Interviewer: The target is an ArsR/SmtB family transcription factor from an unclassified Rhizobium, possibly just one domain of it.

Target sequence: MAEISKLEFKDFIVSSNILLAAMAHPKRLLMLQILLEEELSVTDLANRCGIKIGTVSRHLTILRSACLVTCKPYGTTCYYSCRSSAVTKMTRTLTDIQFPDADPMWS

Starting nanobody binder, numbered sequentially along the chain: QVQLQESGGGLVQPGGSLRLSCAASGSISSIYSMGWYRQAPGKQREQVATILVGDDTDYADSVKGRFTISRDNAKNTVYLQMNSLKPEDTAVYYCNALYYGPRRGYPISWGQGTQVTVSS

Computed backbone of the complex, before any changes:
């Protein structure tokens, strides 16, 4: 987009900063990867990740505030998921940058 | 799939130290986190320490400052250094790994467990 207006570029900076800030944490990155494929409560996600429930809840609040996850109520429990194309595209881009010839996640 | 083998448990006096090891094999490149859990007789299994890819960590409050989780990527091994051990730390310690499965999804593998006993 070589012809982005100055107003669109300011919107780009603000939106990109919100996205990057919300994703800039190892626990939040892990949660997003799981939530792209599964709908989980806070408790289920905490058990899955091996992270204290209070810590998971705090990070989910950050992700929800950035509109990267949504919460669907079911009874007294809220189930989180991620349907953000931005998260999917960013994850693919970061993977391509870090592992241009192969796909090992861990090392 | 990921296989896990714990080692390093044993009998130790109060105030002593032990280092647990968890060696991972199989699809190790797909591991997102590894952790240590423990289960004392008559109690539920509880999280002790977790290390995520990128070396971010999470500890149970009861072990903070005494236990340290770390990893050695060259050996595909995660360690739990346990210092200042107390009788209440007596439990079977289990290693687990969260990984990305071959059919999508995030399964968990568990080790067989290693006994830690802290007594005079």
């Amino acid at each position: 987009m070589a012809e982005i207006s100055k107003l669109e570029f300011k919107d780009f900076i603000v939106s990109s900063n919100i996205l990057l800030a919300a994703m800039a944490h190892p626990k939040r990155l892990l949660m997003l990867q799981i939530l792209l494929e599964e709908e989980l409560s806070v408790t289920d996600l905490a058990n899955r990740c091996g992270i204290k429930i209070g810590t998971v809840s705090r990070h989910l609040t950050i992700l929800r505030s950035a509109c990267l996850v949504t919460c669907k109520p079911y009874g007294t429990t809220c189930y989180y998921s991620c349907r953000s194309s931005a998260v999917t595209k960013m994850t693919r881009t970061l993977t391509d940058i870090q592992f241009p010839d192969a796909d090992p996640m861990w090392s | 799939q990921v296989q896990l083998q714990e080692s390093g448990g044993g009998l130790v006096q109060p105030g002593g130290s032990l280092r647990l090891s968890c060696a991972a094999s199989g699809s190790i490149s797909s591991i997102y986190s590894m952790g240590w859990y423990r289960q004392a007789p008559g109690k539920q299994r509880e999280q002790v320490a977790t290390i995520l890819v990128g070396d971010d960590t999470d500890y149970a409050d009861s072990v903070k400052g005494r236990f340290t989780i770390s990893r050695d990527n060259a050996k595909n091994t995660v360690y739990l250094q346990m210092n200042s051990l107390k009788p209440e730390d007596t439990a079977v310690y289990y290693c687990n790994a969260l990984y990305y499965g071959p059919r999508r999804g995030y399964p968990i593998s568990w080790g067989q467990g290693t006994q830690v006993t802290v007594s005079s």

Designer: All structures and outcomes here are predictions, with no binding measurements behind them.

Interviewer: The first candidate changes the binder's tyrosine 32 to phenylalanine and arginine 104 to phenylalanine. Tyr32 rests on target Leu30, and Arg104 forms a salt bridge with target Glu37. How would you classify it?

Designer: Strongly affinity-reducing in the prediction, with no reliable bound arrangement. Phenylalanine cannot pair with Glu37, which may matter, but the two substitutions cannot be separated. The starting design remains the reference.

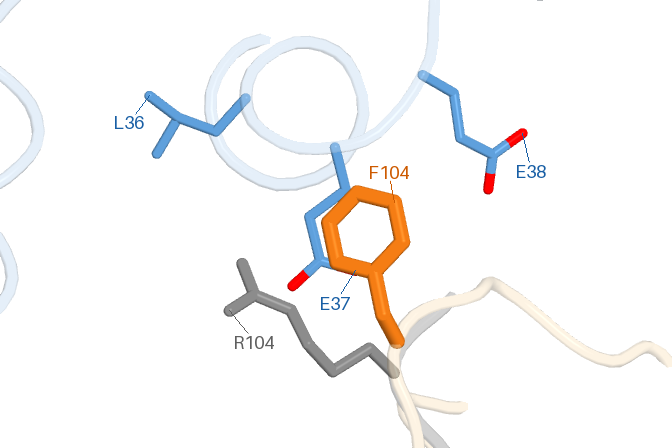
Arginine 104 to phenylalanine near target Glu37, with the old side chain gray, the new one orange and target residues blue. Each close-up shows one of several predicted models, with close polar atoms joined by dashes; the text goes by what most predictions agree on, which may be fewer bonds.

Interviewer: What's the likely effect of tyrosine 32 to tryptophan, at that Leu30 contact, with glycine 105 to aspartate? Gly105's backbone hydrogen-bonds to target Glu37.

Designer: Likely no real change, so neither is kept. Trp32 reaches target Leu30, Gln33 and Met105, but binder positions 100 and 105 lose Glu37. Extra packing may offset the cost of placing an acid near another acid.

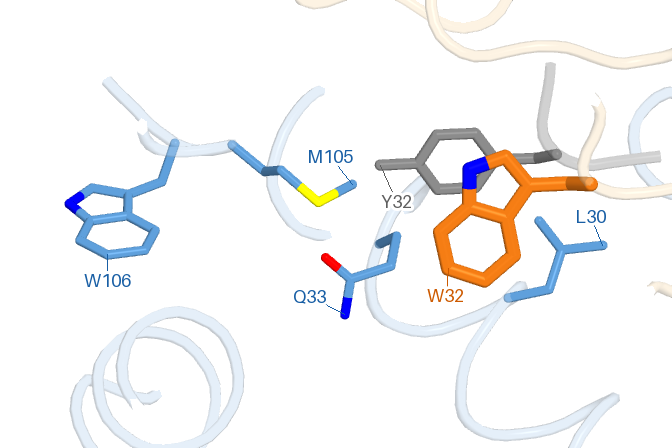
Tyrosine 32 to tryptophan, with target Leu30, Gln33 and Met105.

Interviewer: Ser33, in the binder's CDR1 loop, only grazes target Cys49. Does serine 33 to valine help or hurt?

Designer: It's predicted to help, and becomes the reference. Valine brushes both Leu30 and Cys49 of the target. These contacts are light, but a small nonpolar group plausibly suits such greasy neighbours better than a hydroxyl.

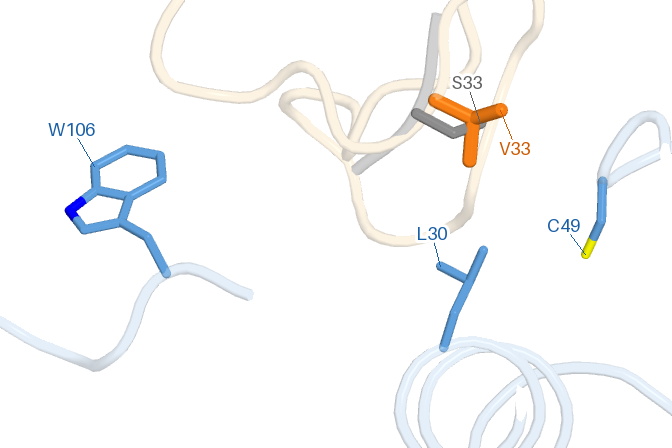
Serine 33 to valine, with target Leu30 and Cys49.

Interviewer: Next are tyrosine 32 to isoleucine, against target Leu30, and tyrosine 106 to valine. Tyr106, in CDR3, lies on target Gln33 and Ile34, its backbone bonded to Arg48. Is the pair expected to enhance or reduce affinity?

Designer: Expected to reduce it, so the reference stays. Both new residues keep those contacts and Val106 adds target Leu30, but the binder shifts, and CDR2 loses contacts with target Pro26, Lys27 and Leu30. Smaller, branched side chains may seat it differently.

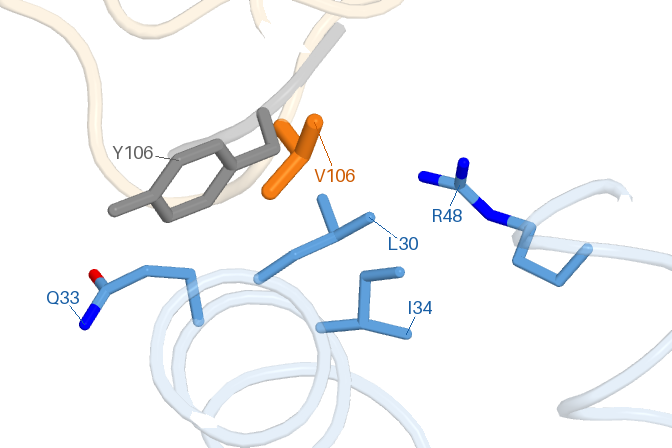
Tyrosine 106 to valine, with target Leu30, Gln33, Ile34 and Arg48.

Interviewer: Classify tyrosine 32 to lysine, leucine 52 to isoleucine, aspartate 56 to glutamate and leucine 98 to tyrosine. On the target, Tyr32 touches Leu30, Leu52 touches Lys27 and Leu30, Asp56 touches Pro26 and pairs with Lys27, and Leu98 meets Arg48.

Designer: Predicted to be heavily affinity-reducing, and discarded. No convincing complex forms. A charge beside Leu30 or crowding near Arg48 could be responsible, among other possibilities.

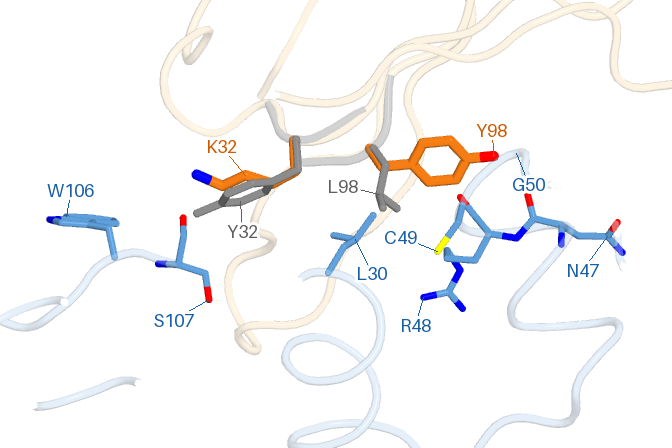
Leucine 98 to tyrosine and tyrosine 32 to lysine, with target Leu30, Arg48 and Cys49.

Interviewer: What's the likely effect of aspartate 56 to glutamate, at the salt bridge to target Lys27, with tyrosine 106 to tryptophan, over target Gln33 and Ile34?

Designer: Likely little change, and the reference holds. Glu56 preserves the salt bridge, while Trp106 keeps its packing and adds target Leu30. Conserving the acid and the aromatic ring appears to be tolerated.

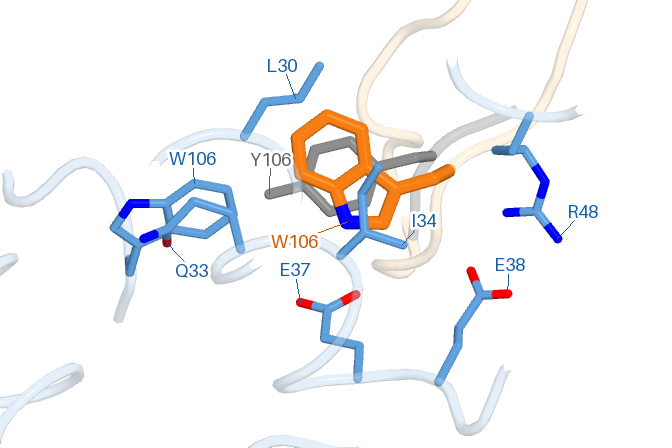
Tyrosine 106 to tryptophan, with target Leu30, Gln33, Ile34 and Arg48.

Interviewer: Binder Asp58 sits against target Lys27, Ile51 and Lys52, hydrogen-bonding to the Lys52 backbone. Does aspartate 58 to leucine help or hurt, alongside tyrosine 106 to proline at the Gln33 and Ile34 patch?

Designer: It hurts badly in the prediction, leaving no dependable pose, and is dropped. Leucine cannot make Asp58's hydrogen bond, and proline removes both an aromatic ring and a backbone NH. Either could be costly.

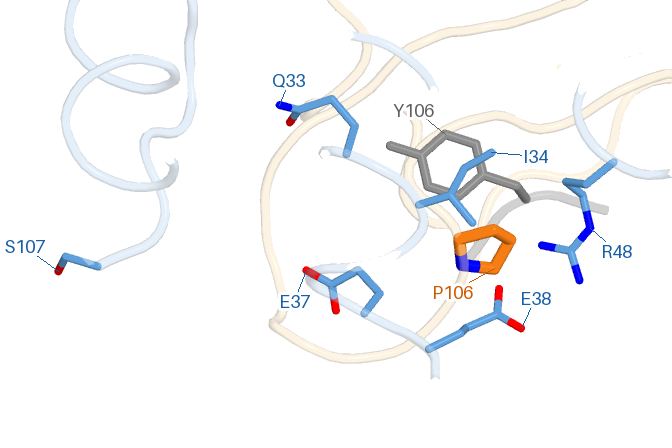
Tyrosine 106 to proline, with target Gln33, Ile34 and Arg48.

Interviewer: Now aspartate 56 to glutamate comes with threonine 57 to arginine. Both old residues hold target Lys27, by salt bridge and backbone hydrogen bond respectively. Enhancing or reducing?

Designer: Expected to be sharply reducing, so it's set aside. Glu56 keeps the salt bridge, but Arg57 makes no lasting contact. Since Glu56 was tolerated earlier, suspicion falls on arginine, which brings positive charge near Lys27.

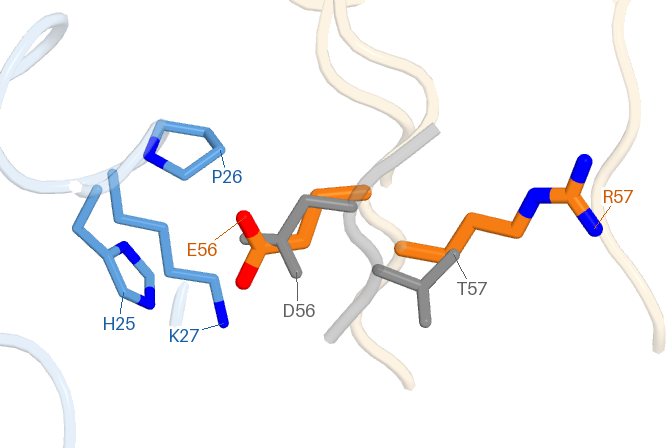
Aspartate 56 to glutamate and threonine 57 to arginine, with target His25, Pro26 and Lys27.

Interviewer: How would you classify aspartate 58 to phenylalanine with leucine 98 to alanine? Asp58 bonds to the target's Lys52 backbone, and Leu98 leans on target Arg48.

Designer: Strongly affinity-reducing, as modelled, with no credible docking, so neither stays. Both candidates with a hydrophobic residue at 58 fare poorly, suggesting that the acid matters, though alanine also gives up packing bulk.

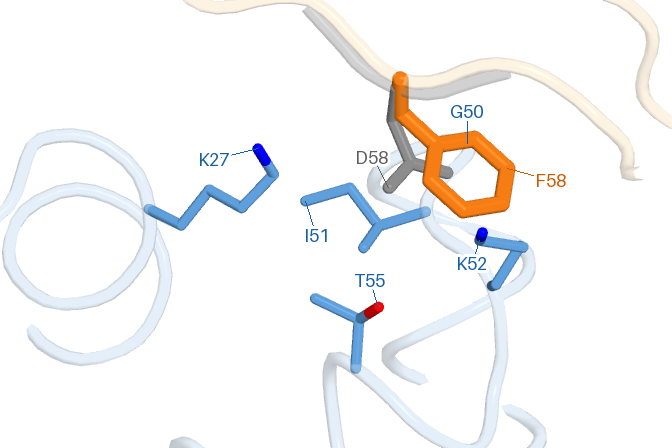
Aspartate 58 to phenylalanine, with target Lys27, Ile51, Lys52 and Thr55.

Interviewer: What's the likely effect of tyrosine 59 to phenylalanine and isoleucine 108 to asparagine? Tyr59's backbone bonds to target Lys52, and Ile108 lies against target Arg48.

Designer: Likely a gain in binding, and this becomes the reference. Phe59 keeps its bond. Asn108 still touches Arg48 and adds a hydrogen bond to its backbone, while the binder's framework Tyr37 gains bonds to the backbone of target Asn47 and Gly50. Satisfying these polar groups may explain the gain, though neither substitution is isolated.

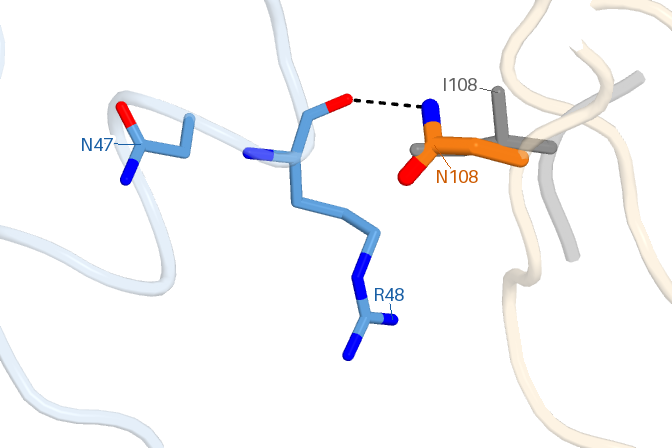
Isoleucine 108 to asparagine, with target Asn47 and Arg48.

Interviewer: Take tyrosine 32 to leucine, tyrosine 106 to phenylalanine and asparagine 108 to glutamine. On the target, Tyr32 meets Leu30, Tyr106 covers Gln33 and Ile34 with backbone bonds to Glu38 and Arg48, and Asn108 bonds to Arg48. Help or hurt?

Designer: Predicted to hurt, so the reference stands. Most of those contacts survive and Phe106 adds target Glu37, but the Glu38 bond goes. Binder Tyr100 also loses Glu37, and Leu52 loses Leu30. These losses may account for it, without identifying a culprit.

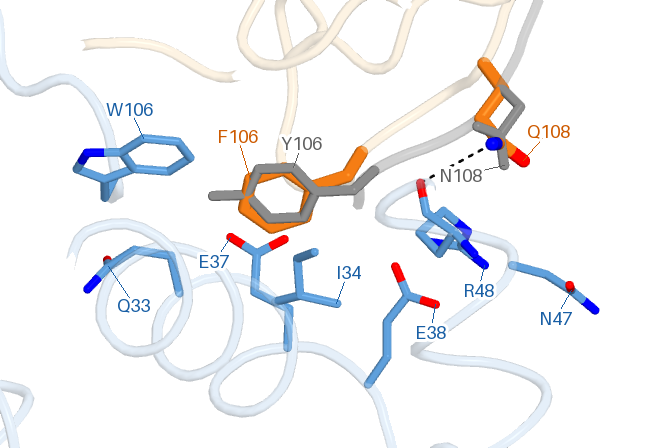
Tyrosine 106 to phenylalanine and asparagine 108 to glutamine, with target Gln33, Ile34, Glu37 and Arg48.

Interviewer: What is expected from leucine 52 to methionine, aspartate 56 to threonine, tyrosine 100 to histidine and tyrosine 106 to phenylalanine? Among the old residues' target partners are, respectively, Leu30, Lys27, Glu37 and Ile34.

Designer: A large expected reduction, with no trustworthy pose, so all are dropped. Threonine cannot form the Lys27 salt bridge, and histidine may not reach Glu37, but blame can't be assigned.

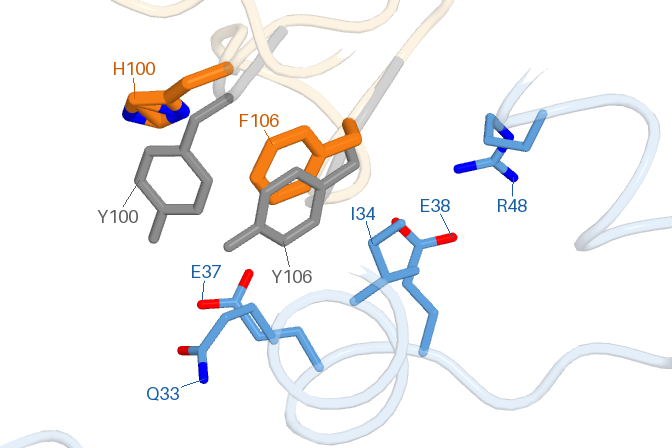
Tyrosine 106 to phenylalanine and tyrosine 100 to histidine, with target Gln33, Ile34 and Glu37.

Interviewer: Classify aspartate 55 to glycine, glycine 101 to asparagine and proline 107 to glutamine. Pro107 skims target Arg48, and the others have no stable contact.

Designer: Predicted affinity-enhancing, and all three enter the reference. None of the new residues holds the target. Binder Asn108 gains another hydrogen bond to Arg48, while backbone bonds to target Glu37 and Glu38 disappear. The contacts don't clearly explain the gain; loop shape may contribute.

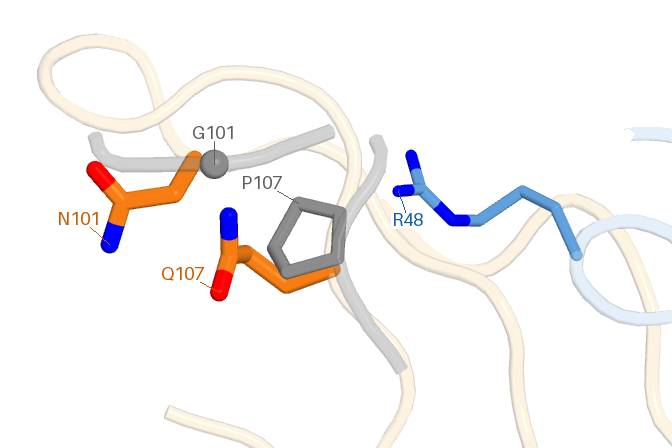
Proline 107 to glutamine and glycine 101 to asparagine, with target Arg48.

Interviewer: What's the likely effect of valine 33 to serine, phenylalanine 59 to tyrosine, tyrosine 106 to phenylalanine and asparagine 108 to aspartate? On the target, Val33 brushes Leu30 and Cys49, Phe59 bonds to Lys52, Tyr106 covers Gln33 and Ile34, and Asn108 holds Arg48.

Designer: Likely a large loss, with no settled complex, and the reference is unchanged. Aspartate looks attractive beside arginine, but cannot donate a hydrogen bond to its backbone carbonyl. Undoing the helpful valine may cost something too.

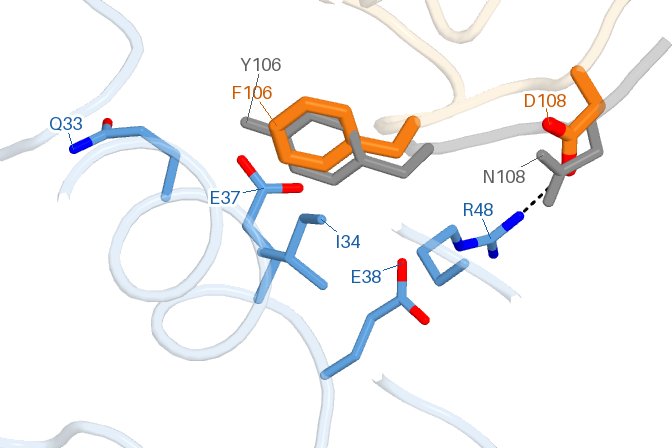
Tyrosine 106 to phenylalanine and asparagine 108 to aspartate, with target Gln33, Ile34 and Arg48.

Interviewer: Consider isoleucine 28 to threonine, tyrosine 32 to leucine, proline 102 to arginine and tyrosine 106 to phenylalanine. Ile28 and Pro102 make no steady contact, Tyr32 now only grazes target Leu30, and Tyr106 covers target Gln33 and Ile34. Help or hurt?

Designer: Predicted to help, giving a new reference. Leu32 packs against Leu30, Phe106 extends to target Glu37, and binder Asp58 gains a hydrogen bond to target Thr55. Thr28 and Arg102 stay clear. Closer nonpolar packing is a plausible reason, but Leu32 and Phe106 also appeared together in a losing candidate, so context seems to matter.

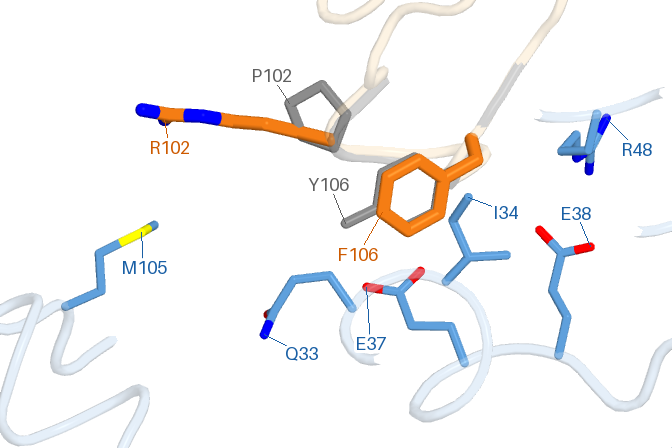
Tyrosine 106 to phenylalanine and proline 102 to arginine, with target Gln33, Ile34, Glu37 and Arg48.

Interviewer: Is phenylalanine 106 to glutamate expected to be enhancing or reducing? That ring lies on target Gln33, Ile34 and Glu37.

Designer: Expected to be severely reducing, so Phe106 stays. This substitution alone leaves no reliable pose, probably because it puts a charge against nonpolar Ile34 and near the target's acidic Glu37 and Glu38.

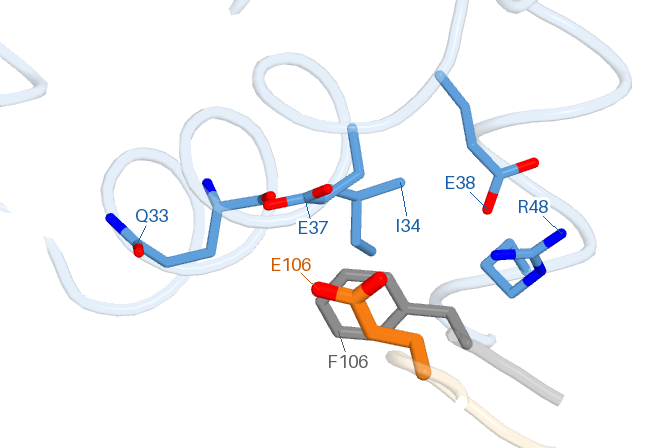
Phenylalanine 106 to glutamate, with target Gln33, Ile34, Glu37 and Glu38.

Interviewer: Classify phenylalanine 59 to methionine. Phe59's backbone bonds to target Lys52.

Designer: Neutral in the prediction, and not adopted. Met59 keeps the bond, which presumably depends little on the side chain.

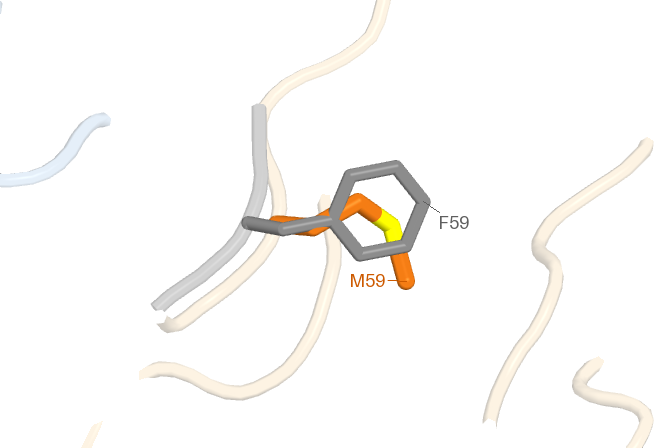
Phenylalanine 59 to methionine, with no target residue close enough to draw.

Interviewer: What's the likely effect of leucine 32 to methionine, leucine 98 to glutamate, phenylalanine 106 to aspartate and asparagine 108 to glutamate? On the target, both leucines touch Leu30, Leu98 and Asn108 meet Arg48, and Phe106 covers Gln33, Ile34 and Glu37.

Designer: Likely a large loss, with no believable complex, so the reference remains. An acid at 106 was already damaging alone, and acids around Arg48 evidently don't rescue this combination.

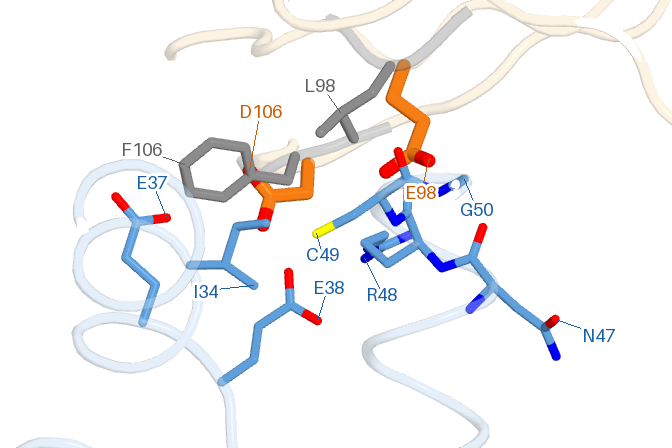
Phenylalanine 106 to aspartate and leucine 98 to glutamate, with target Ile34, Glu37 and Arg48.

Interviewer: Which design comes out best overall?

Designer: The reference carrying Thr28, Leu32, Val33, Gly55, Phe59, Asn101, Arg102, Phe106, Gln107 and Asn108. It is predicted to bind far better than the start, with a confidently modelled interface.

Its sequence: QVQLQESGGGLVQPGGSLRLSCAASGSTSSILVMGWYRQAPGKQREQVATILVGGDTDFADSVKGRFTISRDNAKNTVYLQMNSLKPEDTAVYYCNALYYNRRRGFQNSWGQGTQVTVSS

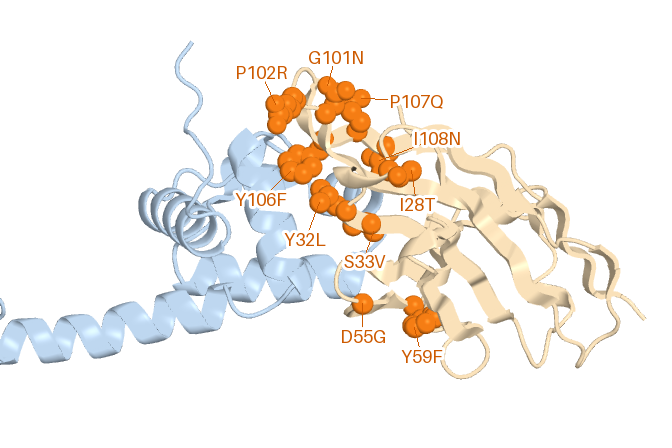
The final complex, target pale blue and binder pale orange, with side chains that differ from the start as orange spheres.

Interviewer: What does this target want from a binder?

Designer: The predictions favor nonpolar cover for target Leu30, from binder Leu32, Leu52 and Leu98 with Val33 nearby, and an aromatic ring at binder 106 over target Gln33 and Ile34.

Around that they favor well-placed polar groups. Binder Asp56 pairs with target Lys27, Asp58 bonds to target Thr55 and the Lys52 backbone, Tyr100 bonds to target Glu37, and the neutral amide of Asn108 holds target Arg48. Binder Tyr37, Gln47 and Thr50 satisfy the target backbone at Asn47 and Gly50, while binder 57 and 59 contribute through their own backbones.

The clearest thing to avoid is an acid at binder 106. With less certainty, because those substitutions came in groups, the predictions also disfavor proline or valine there, hydrophobic residues at 58, arginine at 57, lysine at 32, and acids at 98 or 108.